Engineer: Which surface of this bacterial SRPBCC family protein does our 86-residue minibinder cover?

Target sequence: MRGGGSCHAFLLTSAPRALRVSFSPMQRIELVQEIPAPPDRVWAVYTDHEGWQRWAGIGEVVLRQQGYPPPNGLGAIRVIRHSGTAVEEEITAFEPPKRMTYRLIAGAPIREHRGEVRLEPSGSGTRLSWNVEFKALIPGTGPLVRWVVERMLRRILTRLADYDFST

Starting binder: MSAEEELRSLAKAISELYEFVAMFASADDDDDALDEVARILRDLRSRAYDVIDSSDPRKSYREIAEAIREEFLELVEAVARRARRR

This is the structural model for those sequences.
Amino acid sequence: MRGGGSCHAFLLTSAPRALRVSFSPMQRIELVQEIPAPPDRVWAVYTDHEGWQRWAGIGEVVLRQQGYPPPNGLGAIRVIRHSGTAVEEEITAFEPPKRMTYRLIAGAPIREHRGEVRLEPSGSGTRLSWNVEFKALIPGTGPLVRWVVERMLRRILTRLADYDFST
Amino acid sequence: MSAEEELRSLAKAISELYEFVAMFASADDDDDALDEVARILRDLRSRAYDVIDSSDPRKSYREIAEAIREEFLELVEAVARRARRR
């Protein structure tokens, strides 16, 4: 058998070991962005889930379920839709104005996902830390999925840093 | 696993990755690298499902699965190289 040596190749071409499931390694993304606004203002924009569709450049965002405090807090479920594809995320911690966590619940080739954002004062602005970890659902695809997710997160952060906070 | 089952499993995996990548590739901002990855995944998906949906008994599931797997692994490796240069 010609083997590629990757986990994906073993699932598709190697000996039939159907009961052996190899989980992908944990992927980690750690981003830091300086935002030119006070933490309370950055928090208000970042945690306005449906407001993302106006600035974040990732398509429509709607709440399927409101959280506490309403509408955006703990337990909110946000649905990100573009071109008939949807990703669903649940807010799992909500500590205004400094910390939010979330997890993917549907719509991506990912398992064991956790996202965390933290805000802290930085000069007259805010230092935003965005940490994401997950395992790829499909063995061997972790680097590809991480690359895609990281590019999207960096796009969002660039747009947030360019947001017009004067209003 | 039969050759047909292998091709269907590969096609499903590629399709899920394509839908994920395409969501972000077709967002408001242009991203040539995401567009390229999405296009390659779309082509691989189409080639796999053309064989699966065909009623032609002369199609070789094994040959098609091997070709698609090789191209898919090349894509993943190319992306991994880009990620390391960050």
């Amino acid at each position: 058998m010609r083997g590629g040596g990757s986990c994906h190749a073993f699932l598709l071409t190697s000996a039939p070991r159907a009961l052996r499931v190899s989980f992908s390694p944990m992927q980690r993304i750690e981003l830091v962005q300086e935002i030119p606004a006070p933490p309370d203002r950055v928090w208000a924009v970042y945690t306005d889930h449906e407001g993302w569709q106006r600035w974040a450049g990732i398509g429509e965002v709607v709440l399927r379920q409101q959280g506490y405090p309403p509408p955006n807090g703990l337990g909110a479920i946000r649905v990100i839709r573009h071109s008939g594809t949807a990703v669903e995320e649940e807010i799992t911690a909500f500590e205004p104005p400094k910390r939010m966590t979330y997890r993917l619940i549907a719509g991506a080739p990912i398992r064991e996902h956790r996202g965390e954002v933290r805000l802290e004062p930085s000069g007259s602005g805010t230092r935003l830390s965005w940490n994401v970890e997950f395992k790829a659902l499909i063995p061997g695809t972790g680097p590809l999925v991480r690359w895609v997710v990281e590019r999207m997160l960096r796009r969002i952060l660039t747009r947030l840093a360019d947001y017009d906070f004067s209003t | 696993m039969s050759a047909e089952e292998e091709l269907r499993s590969l096609a499903k995996a590629i399709s899920e990755l394509y839908e994920f990548v395409a969501m972000f590739a077709s967002a408001d901002d242009d991203d040539d690298a995401l567009d390229e990855v999405a296009r390659i995944l779309r082509d691989l998906r189409s080639r796999a499902y053309d064989v699966i949906d065909s009623s032609d008994p002369r199609k070789s599931y094994r040959e098609i699965a091997e070709a698609i797997r090789e191209e898919f692994l090349e894509l993943v490796e190319a992306v991994a190289r880009r990620a390391r240069r960050r």

Analyst: It covers a largely hydrophobic helix face carrying the target's L144, W147, V148 and M152, with R151 and R155 alongside, and extends to nearby loops and the strands bearing H82, T85 and V87. The binder's first helix spans these features, while its second and third meet the target helix. All structures and binding effects here are computed, with nothing measured.

Engineer: What does D28M do, in the loop after the binder's first helix?

Analyst: It is predicted to boost binding. The aspartate only grazes the target's G57 and R159, whereas methionine settles against I58, M152 and R155. A flexible, nonpolar chain probably suits those hydrophobic residues and the arginine's carbon stem. The binder's A27 also gains the target's I58 and H82, although F24 loses its contact with V148 and its backbone hydrogen bond to R155. This mutant becomes the reference, the design to beat.

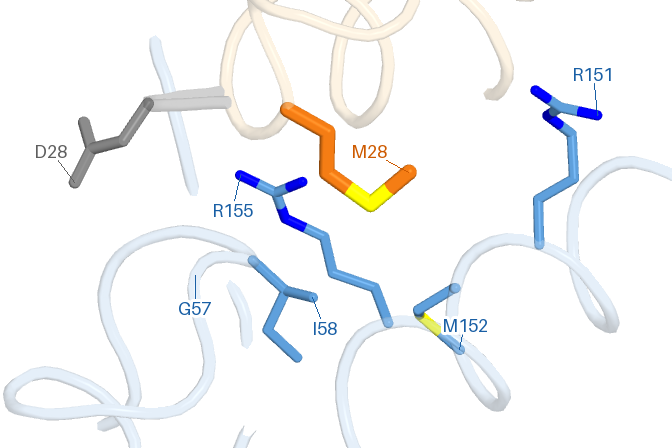
D28M near the target's I58, M152 and R155, with the old binder overlaid on the new pose, the old side chain gray, the new one orange and target residues blue. Dashes in these pictures mark polar contacts in a single prediction; the text follows the consensus of the predictions, so the two can differ.

Engineer: And L34W, in the second helix?

Analyst: The predicted effect is strongly negative. Leucine rests against the target's V148, and tryptophan reaches W147 and R151 as well. But the binder moves, its M28 leaving the target's I58 and its V76 leaving P143 and L144. The large ring seems to win local contact at the expense of the wider fit.

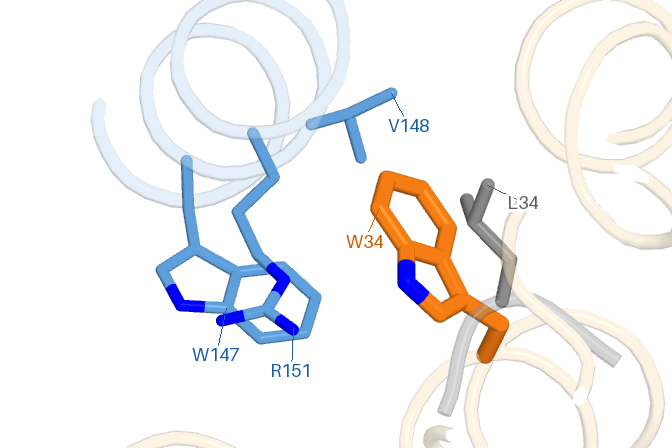
L34W beside the target's W147, V148 and R151.

Engineer: What about M23N+M28W+L75W, in the first helix, the following loop and the third helix?

Analyst: Together they are predicted to diminish binding sharply. M23 lies across the target's R81, H82, T85, A86 and V87, while asparagine retains only T85, with a hydrogen bond. W28 keeps methionine's partners and adds R151 and a bond to the G57 backbone, but W75 loses leucine's hold on the target's L144. The binder repositions. Lost hydrophobic coverage is a plausible cause, though no single replacement can be blamed.

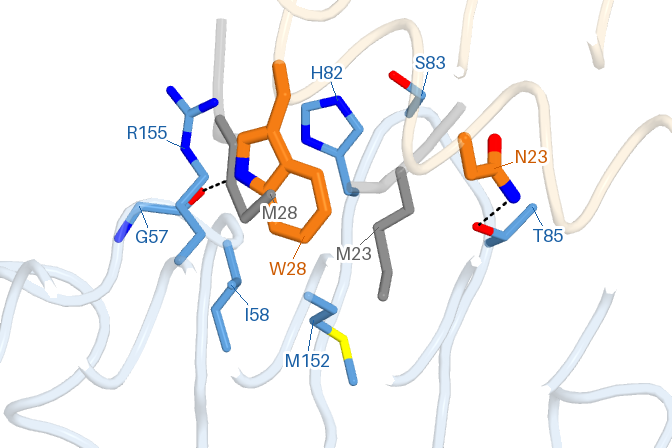
M28W and M23N with the target's G57, I58, H82, T85, M152 and R155.

Engineer: How does F72Q fare, in the third helix?

Analyst: Its predicted effect is negative. Phenylalanine leans on the target's T141, while glutamine merely brushes I138. As the binder resettles, its L17 trades the target's L144 for I138, and its V76 loses P143 and L144. The ring may help seat this edge of the interface in a way a polar amide cannot.

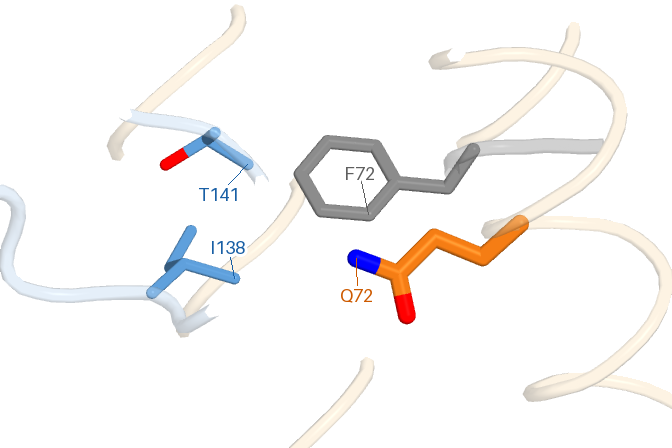
F72Q near the target's I138 and T141.

Engineer: What happens with M1P, at the binder's N-terminus?

Analyst: Predicted binding is essentially unchanged. Neither residue has a lasting contact with the target, and a chain end can probably absorb proline's rigidity. The reference stays as it is.

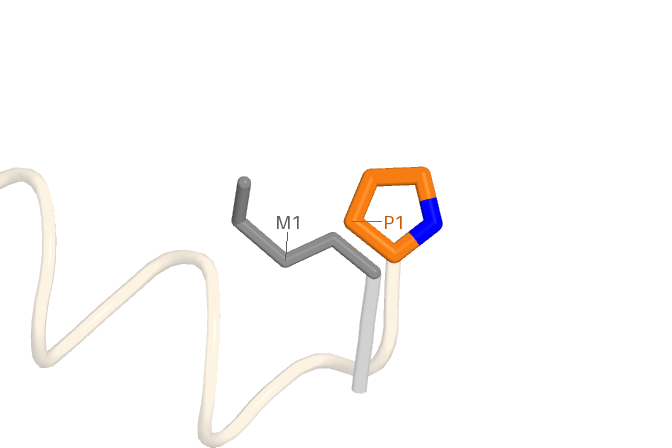
M1P, with no target residue near enough to draw.

Engineer: And D31Q+R69M+A83W, with one replacement in the loop and two in the third helix?

Analyst: The predicted effect is heavily negative. In the reference, D31 forms a salt bridge with the target's R151, R69 skims its L19, and A83 skims R146 and W147. The mutant cannot be placed reliably, so its contacts are unknown. Glutamine removes the bridge's negative charge and tryptophan could crowd the target helix, but both explanations are conjecture.

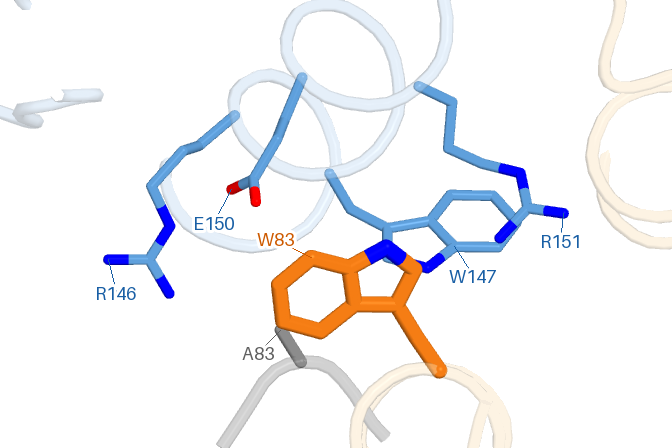
A83W overlaid on the reference pose, near the target's R146, W147, E150 and R151.

Engineer: What does A33G do in the second helix?

Analyst: It leaves predicted binding about level. Alanine's methyl touches the target's W147, while glycine only comes close to W147 and R151. The binder's neighboring L34 picks up R151, which may compensate. That methyl looks dispensable, but we keep the reference.

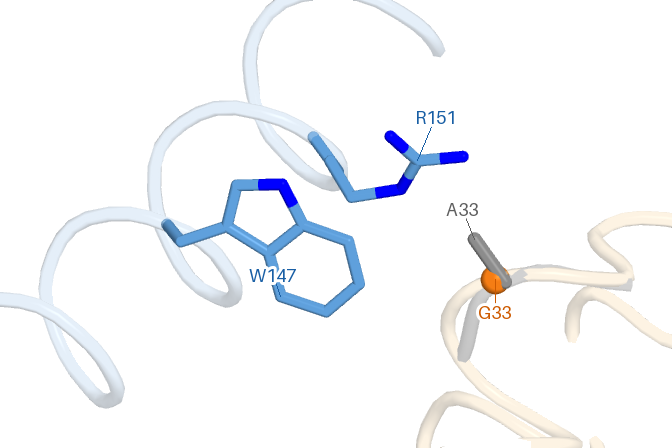
A33G beside the target's W147 and R151.

Engineer: How about V76F, in the third helix?

Analyst: It is predicted to diminish binding greatly. Valine fits against the target's P143 and L144, but phenylalanine keeps only L144, and the binder sits differently. Both residues are hydrophobic, so size or shape is the likely difficulty.

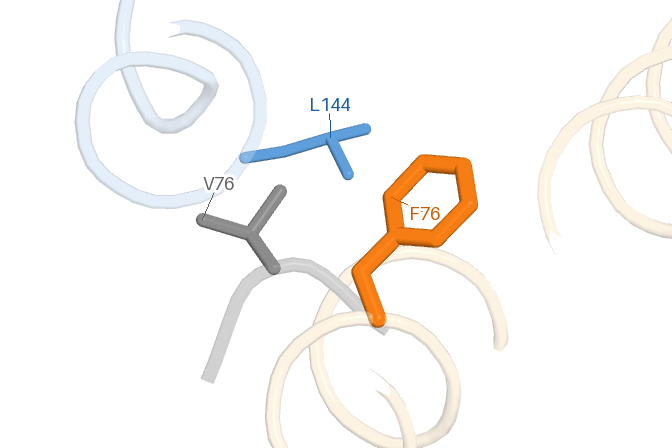
V76F beside the target's L144, with the old binder overlaid on the new pose.

Engineer: What comes of M23F+S26G+A33P, across the first two helices?

Analyst: The predicted effect is strongly negative. F23 covers much the same target strands as methionine, G26 bonds to H82 through its backbone in place of serine's hydrogen bond, and P33 still meets W147. Yet the binder moves, costing its M28 the contact with I58 and its D30 a salt bridge to R155, despite new contacts elsewhere. Glycine and proline can both unsettle helices, though their roles cannot be separated from the ring's.

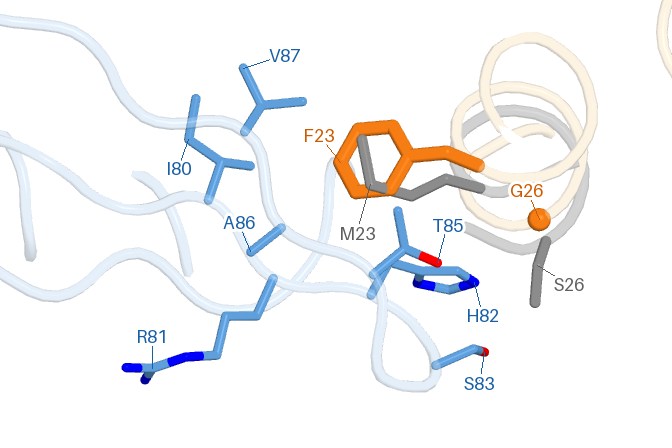
M23F and S26G against the target's I80, R81, H82, T85 and V87.

Engineer: And E19K+S26P+L34D, in those same helices?

Analyst: This mutant is predicted to diminish binding substantially. Position 19 hardly reaches the target's T85 with either charge. Proline touches H82 but lacks serine's hydrogen bond. D34 meets W147 and forms a salt bridge with R151, giving up leucine's contact with V148. In the altered placement, the binder's A27 loses I58 and H82. The new bridge does not rescue the combination, perhaps because it brings charge to a hydrophobic patch while proline strains the helix.

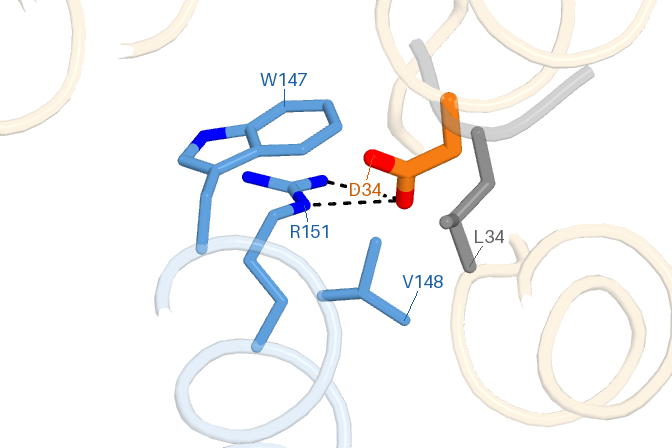
L34D near the target's W147, V148 and R151.

Engineer: What about S26L+V76I+A83Y, in the first and third helices?

Analyst: The predicted effect is severely negative. In the reference, S26 hydrogen-bonds to the target's H82, V76 meets P143 and L144, and A83 lies just within reach of R146 and W147. All three grow, and leucine has no side-chain hydrogen-bonding group. Crowding is possible, but no dependable arrangement of the complex emerges to show it.

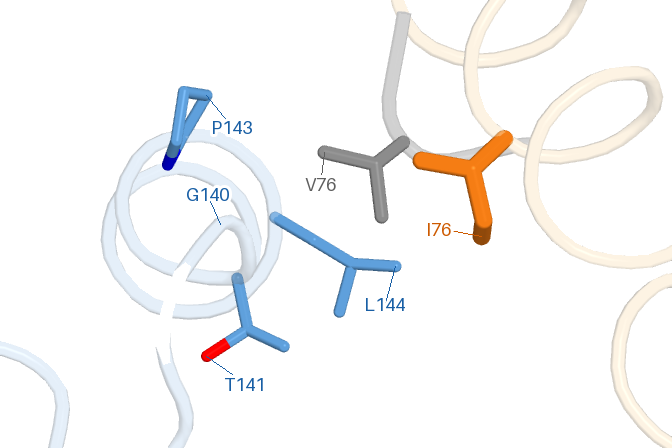
V76I overlaid on the reference pose, near the target's G140, T141, P143 and L144.

Engineer: How does F24M fare, in the first helix?

Analyst: Its predicted effect is neutral. Phenylalanine contacts the target's V87 and M152, and methionine contacts V148 and M152. The binder's S26 gains a hydrogen bond to S83, while its M23 loses R81. A flexible hydrophobic chain apparently serves as well as the ring. The reference keeps F24.

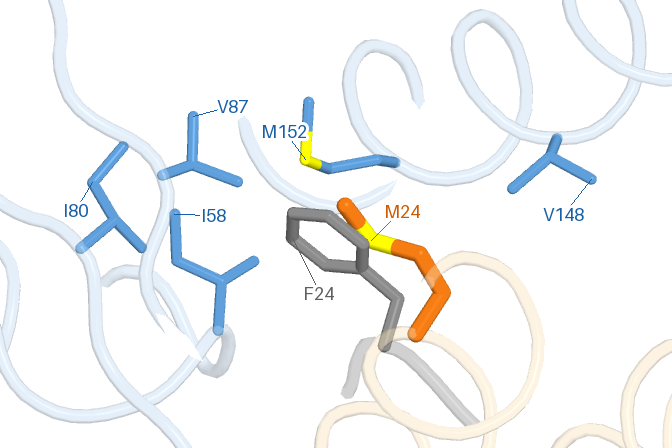
F24M among the target's V87, V148 and M152.

Engineer: And A27N+V79F+A80R, in the first and third helices?

Analyst: These are predicted to boost binding. Where alanine simply touches the target's I58 and H82, N27 hydrogen-bonds to the I58 backbone and to H82, and also contacts G59. F79 keeps valine's partners, L144 and W147, and adds P143. R80 rests against P143, which alanine scarcely reaches. The binder's V76 slides from P143 and L144 to G140 and T141, and its F24 regains V148. Fuller coverage of the target helix and the added hydrogen bonds could each contribute. All three replacements join D28M in the new reference.

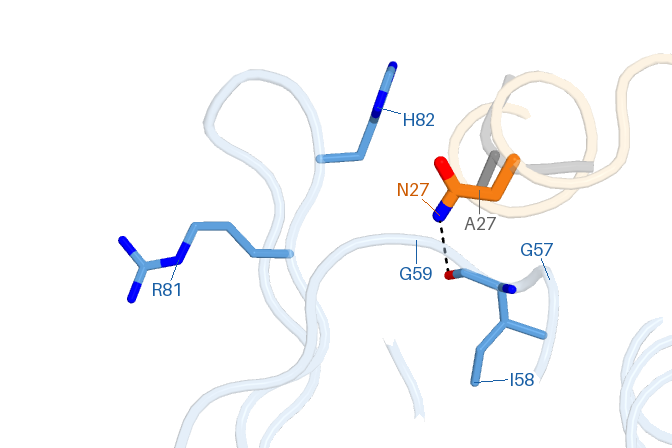
A27N with the target's I58, G59 and H82.

Engineer: What does L10A+F24Y+D30A do, in the first helix and the following loop?

Analyst: Its predicted effect is strongly negative. Position 10 stays clear of the target either way, Y24 keeps M152 but loses V148, and A30 gives up aspartate's salt bridge with R155. The binder is displaced, its N27 losing G59 and its M28 losing R151. The missing charge, a hydroxyl in hydrophobic surroundings or weaker support within the binder could each matter.

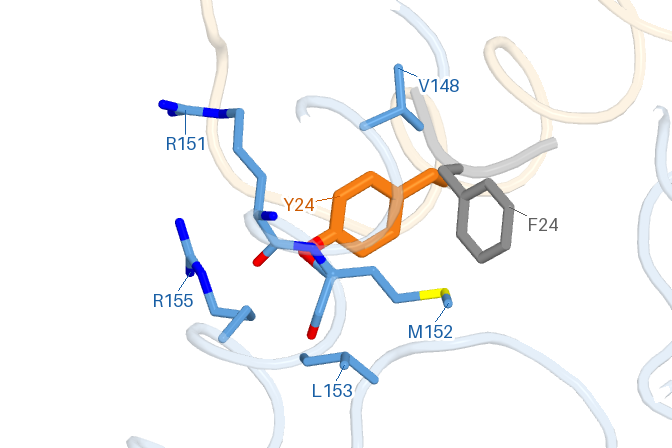
F24Y near the target's V148, R151, M152 and R155.

Engineer: How about E66Q, in the third helix?

Analyst: It makes no appreciable difference to predicted binding. Neither side chain engages the target consistently, so this charge appears unimportant to the interface. The reference retains E66.

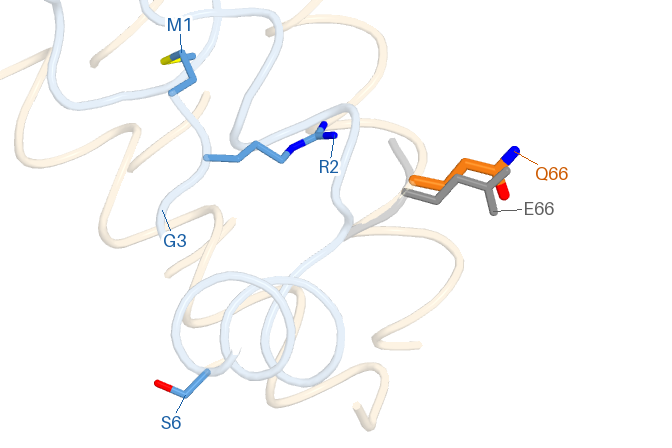
E66Q with the target's M1, R2, G3 and S6.

Engineer: And E6R+E19R+D31Q, in the first helix and the loop?

Analyst: They are predicted to diminish binding considerably. Position 6 remains away from the target, R19 just grazes T85 where glutamate has no stable partner, and Q31 loses the salt bridge to R151. The binder reorients, also breaking the bridge between its D30 and the target's R155. Every replacement makes the binder more positive, which may suit an arginine-rich surface poorly. Both mutants containing D31Q fare badly, but neither isolates it.

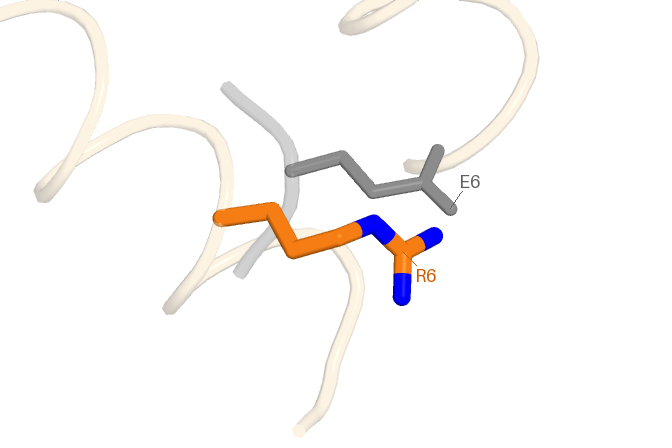
E6R with the old binder overlaid on the new pose and no target residue near enough to draw.

Engineer: What happens with N27L, at the end of the first helix?

Analyst: Predicted binding holds roughly steady, so the reference stands. Leucine lies against the target's I58 and H82 without asparagine's hydrogen bonds or its G59 contact, and the binder's M23 loses H82. Those bonds therefore seem nonessential. Either nonpolar contact substitutes for them, or the earlier gain owes more to V79F and A80R.

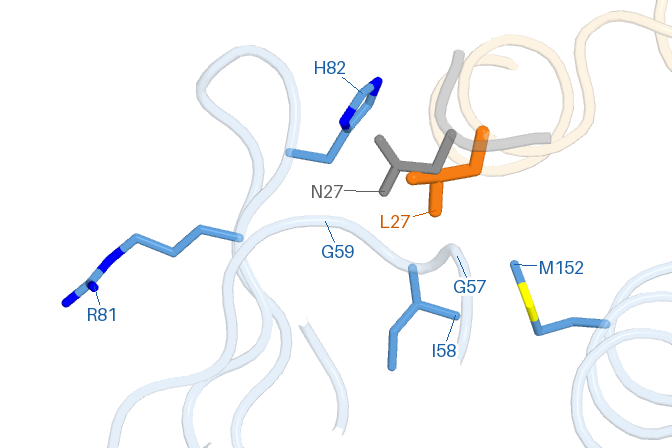
N27L beside the target's I58, G59 and H82.

Engineer: Which design comes out best overall?

Analyst: A27N+D28M+V79F+A80R. It is predicted to boost binding greatly over the start, and its interface is modelled with confidence.

Final binder: MSAEEELRSLAKAISELYEFVAMFASNMDDDDALDEVARILRDLRSRAYDVIDSSDPRKSYREIAEAIREEFLELVEAFRRRARRR

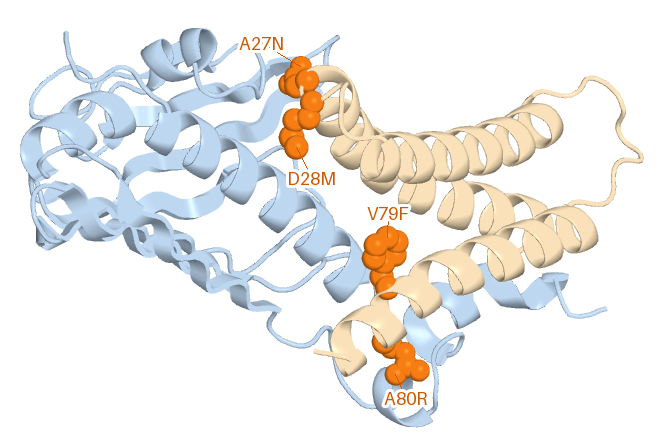
The whole final complex, with the target pale blue, the binder pale orange and the side chains that differ from the start as orange spheres.

Engineer: So what does this target want from a binder?

Analyst: The predictions favor well-fitted hydrophobic coverage of the target helix from P143 to M152, supplied by the binder's L17, F20, F24, L34, V37, L75 and F79, with R80 beside P143. The clearest single gain is methionine at binder position 28, facing the target's M152 and R155. Position 24 accepts phenylalanine or methionine, and position 27 accepts asparagine or leucine.

They also favor keeping the binder's M23 over the target's strands, S26 bonded to H82, and acidic D30 and D31 opposite R155 and R151, though that evidence comes from combined replacements. Avoid tryptophan at binder position 34, phenylalanine at 76 and glutamine at 72. More tentatively, avoid proline within the contacting helices, large rings at 83 and a broad move toward positive charge.